# Reshaping a Nanobody Interface on a Yippee-like Protein

The target is Protein yippee-like from *Komagataella phaffii*.

Target sequence: MGLRNSVLLEAPQVVFGEKCITFGCKNCSTHLSQSKQVISDKYRGRLGNAFLVNKVVNILRGQAERRHMTTGLYMVCDIKCHQCKKVIGWEYLSADDDTQQFKVGKFILEANGIIYVQ

Starting nanobody, with residues numbered sequentially along the chain: QVQLVESGGGLVQPRGSLRLSCAASGFTSPIISYSWYRQAPGKEREMVSTIRIVSGDTNYSDSVKGRFTISRDNAKNTVYLHMNSLKPEDTAVYYCNARSGGRGPWGQGTQVTVSS

The predicted pose of the binder on its target:
Amino acid sequence: MGLRNSVLLEAPQVVFGEKCITFGCKNCSTHLSQSKQVISDKYRGRLGNAFLVNKVVNILRGQAERRHMTTGLYMVCDIKCHQCKKVIGWEYLSADDDTQQFKVGKFILEANGIIYVQ
Amino acid sequence: QVQLVESGGGLVQPRGSLRLSCAASGFTSPIISYSWYRQAPGKEREMVSTIRIVSGDTNYSDSVKGRFTISRDNAKNTVYLHMNSLKPEDTAVYYCNARSGGRGPWGQGTQVTVSS
């Protein structure tokens, strides 16, 4: 069985002296997202710091499940790197609390499951 | 092994400028934020400035706002402290620290001396 085709994320042009960071899978470096997609870097995942992001690439989705979090009840699915199958975060599928609806369709990336790709 | 190396300190006249650098190596998880602290003789170490690496959000102590600027070079895994309008009270050893899960170790620091 061959490797899956991965989307390679290009760094955008430098804007105001800042270079965009590409996030890759810690295990295999497959590109997952970029810093320009980050909504917040102040989130906590299961094992530490996490990023709330708009878009991800090169992932597989796990089964939908209900999950209790500090901000209420959600439907989520784990997301995995499509090459190595390591769980790297989750997608918010629905939120019971109206104040949390902004998360729906967004993703959590666990900082401990990624690297900053050069 | 996690290491932080500060550099760029020196002797400078009042109202002068310096740029400090902090290079990080050996981290296995992404660095979330860098902070600069300083410690004058006989005083406790105090926070000067913080930058979050992904968002770019910055924070400054009141004593340095408007004079100091923290910035980052993500490609070099390095953070800078640009110090302008230096005063004798800025004289201290400056330390950087990086957080990737918890606070990392301190480096040796770099001395900044502003002549009176």

No binding was measured: the structures and the effects described here are all output from computational prediction.

## 1. R to Y at position 52

This design replaces R with Y at position 52 in CDR2, and the predicted effect is strongly negative. In the template, the R52 side chain forms a salt bridge with target D41 and hydrogen-bonds to that residue's backbone, while lying close to the like-charged K42. Tyrosine cannot keep the salt bridge. The model finds no reliable placement for the variant, however, so the contacts do not show why the loss is so large. R52 stays.

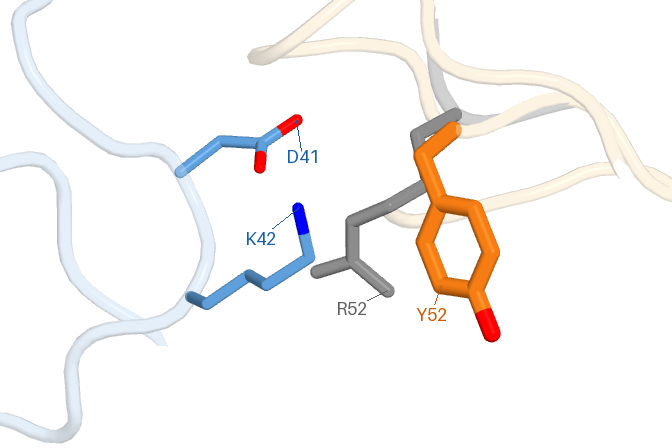
R to Y at position 52, with the old side chain in gray, the new one in orange and target residues D41 and K42 in blue. Only one of the repeated predictions is pictured each time, with dashes for its possible hydrogen bonds; the description keeps to bonds found in a majority of the models.

## 2. I to A at position 32

At position 32 in CDR1, I gives way to A, and predicted affinity is far lower. The template's I32 rests against target N49. Alanine keeps the nonpolar character but has much less surface to offer, which probably weakens the contact. The binding pose is no longer predicted with confidence, and I32 is retained.

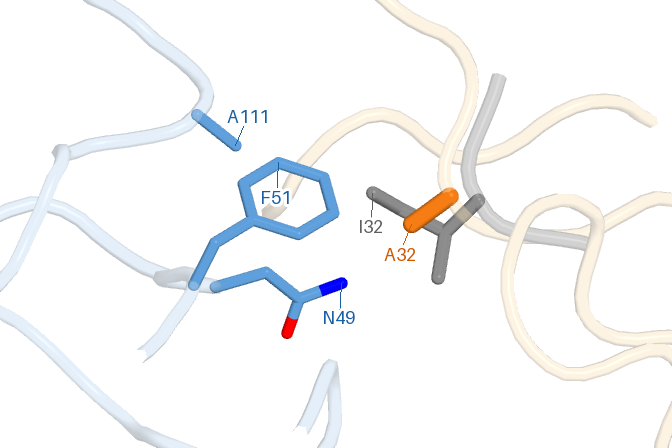
I to A at position 32, shown with target residues N49, F51 and A111.

## 3. P to V at position 30

The next replacement, P to V at position 30 in CDR1, is predicted to be beneficial. P30 already sits against target A111, I114 and Y116. V30 keeps all three contacts and adds I115. A likely reason is that valine's nonpolar side chain suits this largely hydrophobic patch. V30 is carried forward in the new template.

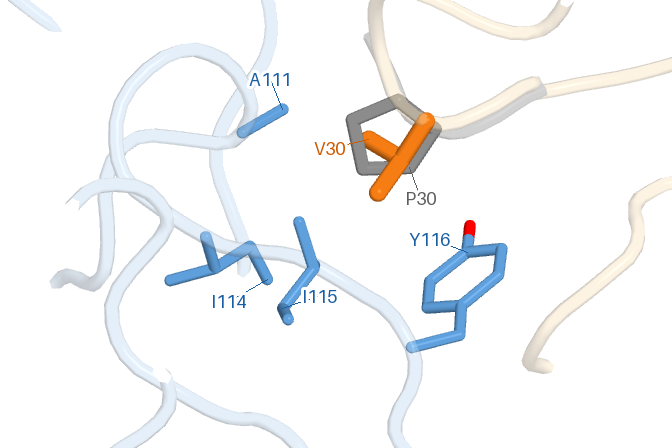
P to V at position 30, shown with target residues A111, I114, I115 and Y116.

## 4. T to N at position 28

Here T becomes N at position 28 in CDR1, and the replacement is expected to hurt. The template's T28 uses its backbone to hydrogen-bond with target K26. In the variant that bond is gone, and N28 makes only marginal contact with K26 and I115. Elsewhere, V30 gains contact with F51 and R99 gains a hydrogen bond to N49, but these do not offset the predicted loss. The missing backbone bond may account for part of it. T28 is kept.

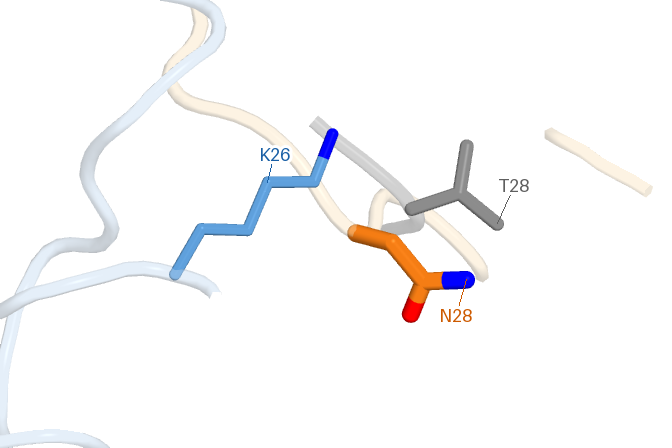
T to N at position 28, shown with target residue K26.

## 5. I to F at position 31

Replacing I with F at position 31 in CDR1 gives a large predicted loss. I31 contributes a backbone hydrogen bond to target Y116, and its side chain has no listed contact of its own. Phenylalanine is bulkier and aromatic, so it may disturb the loop that presents this bond. That remains a guess, because the variant has no dependable modelled pose. The template keeps I31.

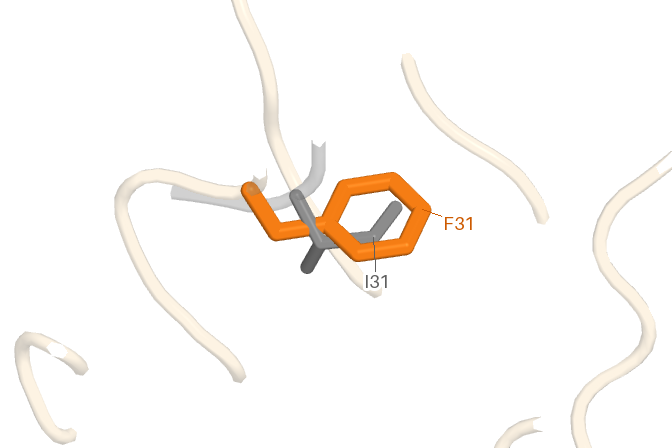
I to F at position 31, where no target residue is close enough to be drawn.

## 6. S to T at position 29

With S changed to T at position 29 in CDR1, the design is predicted to be strongly deleterious. S29 hydrogen-bonds to target K26. Threonine also carries a hydroxyl group, so polarity alone does not explain the result; the visible difference is one extra methyl group. The prediction gives no trustworthy pose from which to judge its effect. S29 remains.

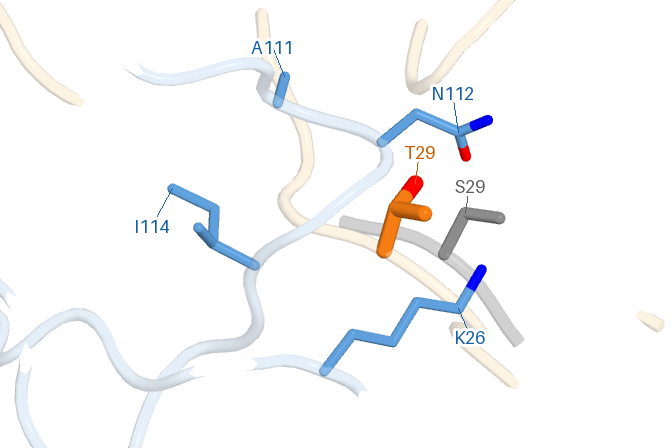
S to T at position 29, shown with target residues K26, A111, N112 and I114.

## 7. G to I at position 101

At position 101 in CDR3, G is exchanged for I, and the predicted effect is severely negative. The template's G101 only grazes target N49. Glycine has no side chain, whereas isoleucine brings a bulky one into a place close to the target, so crowding is a plausible cause. The model loses confidence in the pose, and G101 stays.

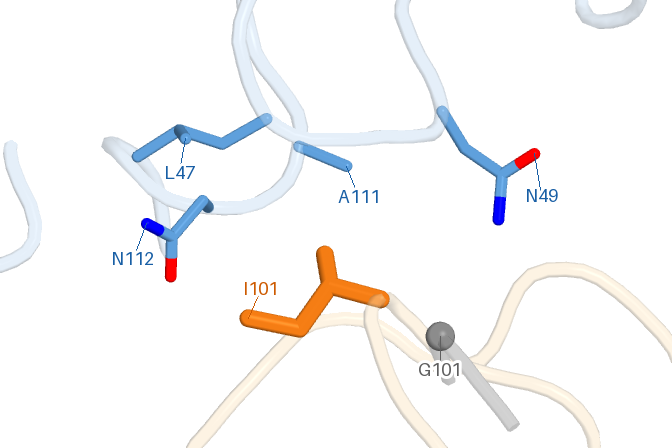
G to I at position 101, shown with target residues L47, N49, A111 and N112.

## 8. G to N at position 104

The replacement of G by N at position 104 in CDR3 is expected to help. G104 has no lasting contact with the target, while N104 comes into slight contact with N49. One polar side chain near another may be favorable here.

The wider interface also shifts. I32 gains contacts with D41 and A111, and R99 gains a hydrogen bond to N49. In exchange, R52 loses its hydrogen bond to the backbone of D41 and its contact with K42, and S55 loses a backbone hydrogen bond to D41. N104 joins V30 in the template.

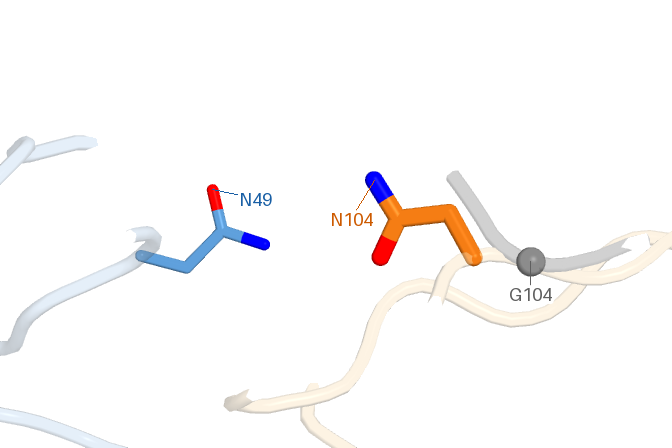
G to N at position 104, shown with target residue N49.

## 9. V to M at position 54

Position 54 in CDR2 changes from V to M, and predicted affinity drops sharply. V54 lies among target F23, S35, V38, F51 and Y116. M54 keeps every one of these contacts and adds D41, while V30 gains F51 and I32 loses A111. The contact list therefore does not explain so large a loss. Methionine's longer side chain may simply fit less well. V54 is retained.

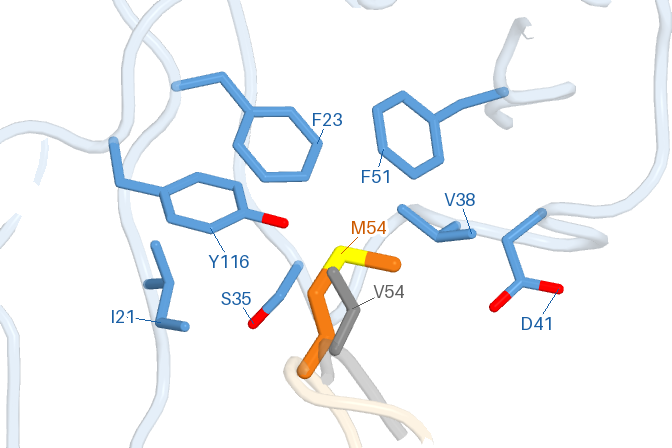
V to M at position 54, shown with target residues I21, F23, S35, V38, D41, F51 and Y116.

## 10. G to K at position 101

Position 101 is revisited with G to K, which is predicted to be highly deleterious. In the current template, G101 lightly touches target L47, G48, N49, A111 and N112. Lysine adds a long, charged side chain at this close approach, and its size could be hard to accommodate. No secure pose emerges, so glycine remains.

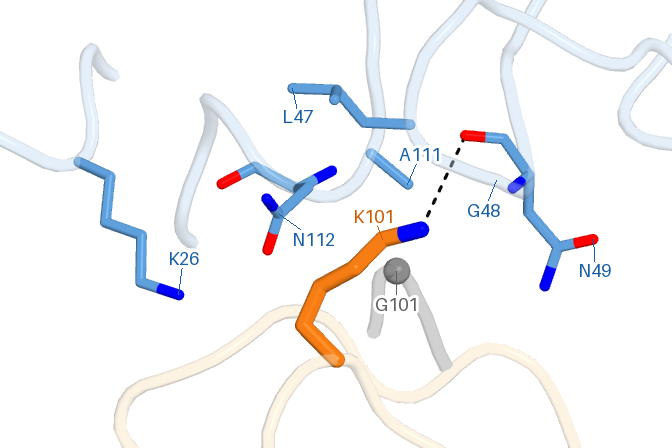
G to K at position 101, shown with target residues K26, L47, G48, N49, A111 and N112.

## 11. R to P at position 52

This design puts P in place of R at position 52, and the result is a predicted gain. R52 still has its salt bridge with target D41 and still lies near the like-charged K42. P52 gives up the charge and only just reaches D41.

Losing the repulsion from K42 might help, but tyrosine also removes that charge and fared badly in an earlier template. Proline is much smaller than tyrosine, so size may matter too; the contacts do not settle it. P52 is carried forward alongside V30 and N104.

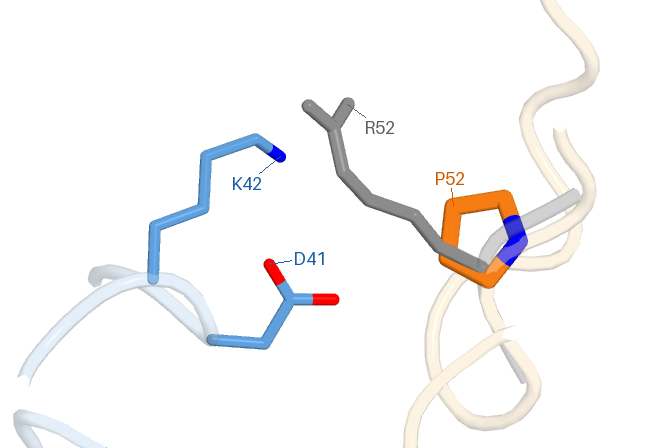
R to P at position 52, shown with target residues D41 and K42.

## 12. V to K at position 54

Exchanging V for K at position 54 is expected to hurt badly. V54 is surrounded mainly by nonpolar target residues, F23, V38, F51 and Y116, with S35 nearby. A positively charged lysine is poorly suited to such surroundings, which likely explains much of the loss. The model cannot place the variant with confidence, and valine stays.

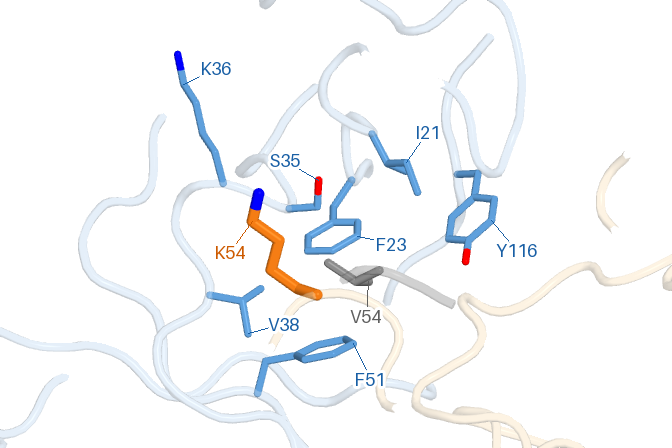
V to K at position 54, shown with target residues I21, F23, S35, K36, V38, F51 and Y116.

## 13. G to Q at position 101

With Q replacing G at position 101, predicted affinity is much lower. The template's glycine makes light contacts with target L47, G48, N49, A111 and N112. Glutamine is polar and uncharged, so charge cannot be the problem here; as with isoleucine and lysine, added bulk is the simplest inference. The pose is again uncertain, and G101 is kept.

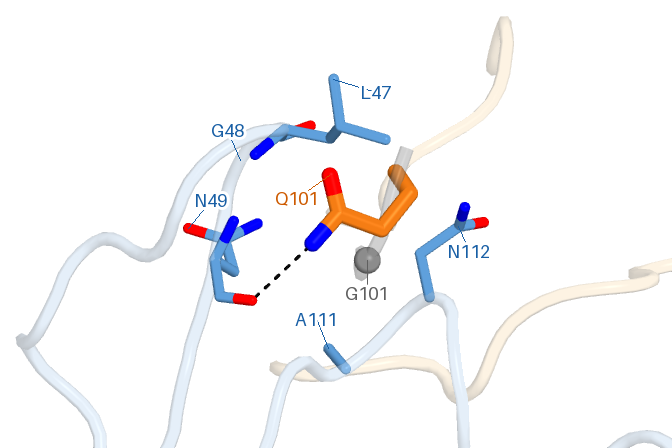
G to Q at position 101, shown with target residues L47, G48, N49, A111 and N112.

## 14. S to N at position 29

Position 29 now changes from S to N, a replacement predicted to be beneficial. In this template S29 hydrogen-bonds to target N112, whereas N29 hydrogen-bonds to K26 instead. Asparagine's larger polar side chain may be better suited to engaging K26. N29 enters the template, which already holds V30, P52 and N104.

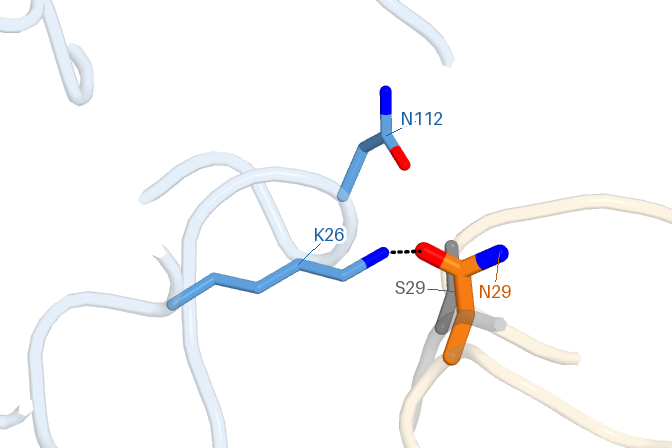
S to N at position 29, shown with target residues K26 and N112.

## 15. N to T at position 29

The same position is tested with N to T, and the predicted effect is negative. N29's hydrogen bond to target K26 disappears, and T29 rests against N112 instead. Losing that polar interaction is a reasonable explanation for the lower prediction. N29 remains in the template.

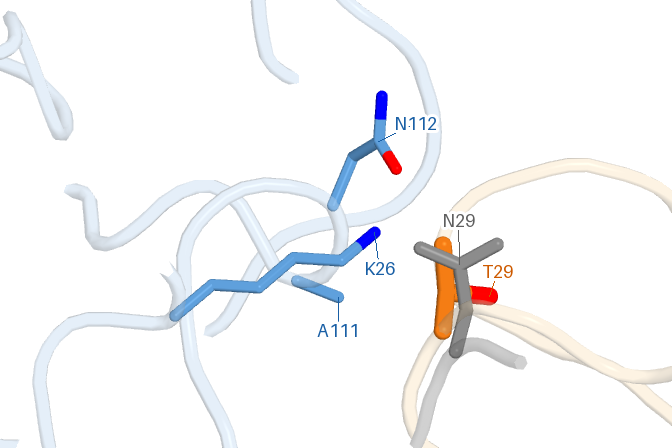
N to T at position 29, shown with target residues K26, A111 and N112.

## 16. N to D at position 29

Replacing N with D at position 29 leads to a predicted loss. On paper the contacts look favorable: D29 forms a salt bridge with target K26 and touches N112, and G101 gains a backbone-to-backbone hydrogen bond with N49. Nothing in these contacts explains the poorer result. An added charge pair evidently does not guarantee a better prediction. The template keeps N29.

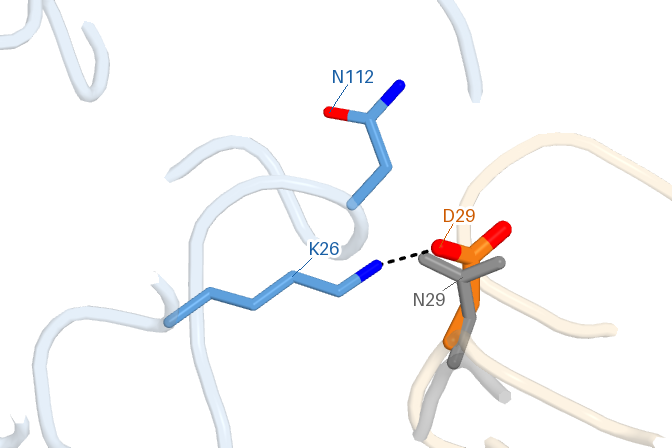
N to D at position 29, shown with target residues K26 and N112.

## 17. V to T at position 54

At position 54, V is replaced by T, which is predicted to be strongly deleterious. V54 contacts target F23, S35, F51 and Y116. Threonine is close to valine in size but brings a polar hydroxyl group, a probable mismatch for a mostly hydrophobic site. The modelled pose is not dependable, and V54 stays.

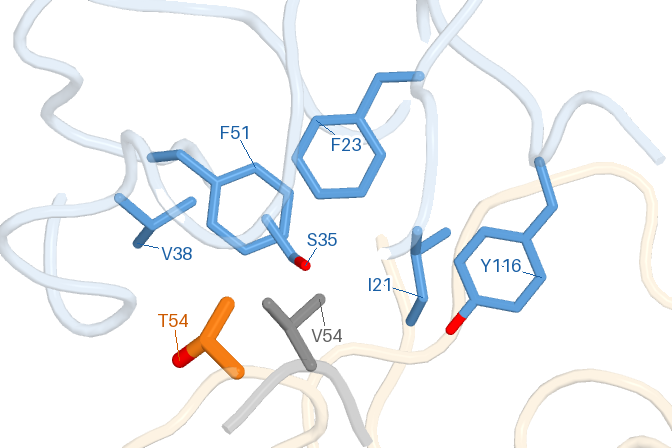
V to T at position 54, shown with target residues I21, F23, S35, V38, F51 and Y116.

## 18. V to G at position 30

The replacement of V by G at position 30 brings a large predicted loss. V30 touches target A111, I114, I115 and Y116. Glycine has no side chain with which to cover this patch, so the loss of nonpolar contact is the likely cause. Confidence in the pose disappears as well, and V30 is retained.

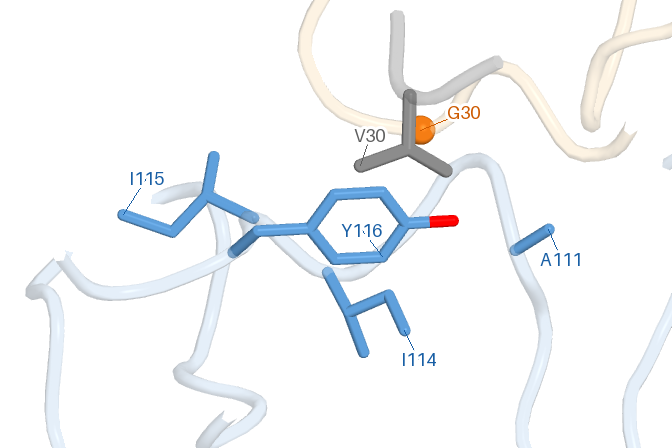
V to G at position 30, shown with target residues A111, I114, I115 and Y116.

## The final design

The best design combines N29, V30, P52 and N104, and its predicted affinity is far higher than that of the starting nanobody.

Final nanobody sequence: QVQLVESGGGLVQPRGSLRLSCAASGFTNVIISYSWYRQAPGKEREMVSTIPIVSGDTNYSDSVKGRFTISRDNAKNTVYLHMNSLKPEDTAVYYCNARSGGRNPWGQGTQVTVSS

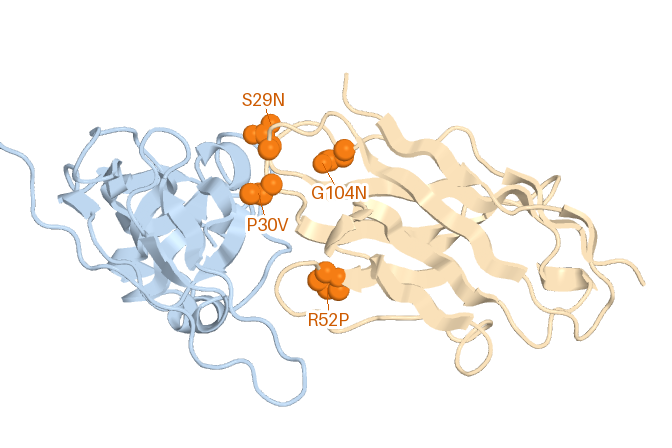
The whole final complex, with the target in pale blue, the binder in pale orange and the side chains that differ from the start as orange spheres.

## What this target wants from a binder

The predictions favor a nonpolar core with polar contacts around it. Binder V30 covers target A111, I114, I115 and Y116, and V54 sits against F23, S35, F51 and Y116. Both positions favor valine: glycine at 30 removes the contact, while threonine, lysine and methionine at 54 all fare much worse. I32 also needs its bulk, since alanine is a poor substitute. I31 should stay as well, although its listed contact is only a backbone hydrogen bond to Y116.

Around this core, T28 offers its backbone and N29 its side chain to target K26. Asparagine is the best residue tried at 29, though the failure of aspartate there is unexplained. In CDR3, R99, S100 and N104 all hydrogen-bond to N49 in the final model, and R99 also bonds to the backbone of D41. G101 is best left without a side chain, as isoleucine, lysine and glutamine are all strongly disfavored.

Position 52 calls for more caution. Proline is favored over arginine, and tyrosine is not, but they were tested in different templates and the contacts give no firm reason. The broader advice is to avoid polar or charged groups in the nonpolar core, to avoid bulk at 101, and not to assume that more contacts or an extra salt bridge will improve the prediction.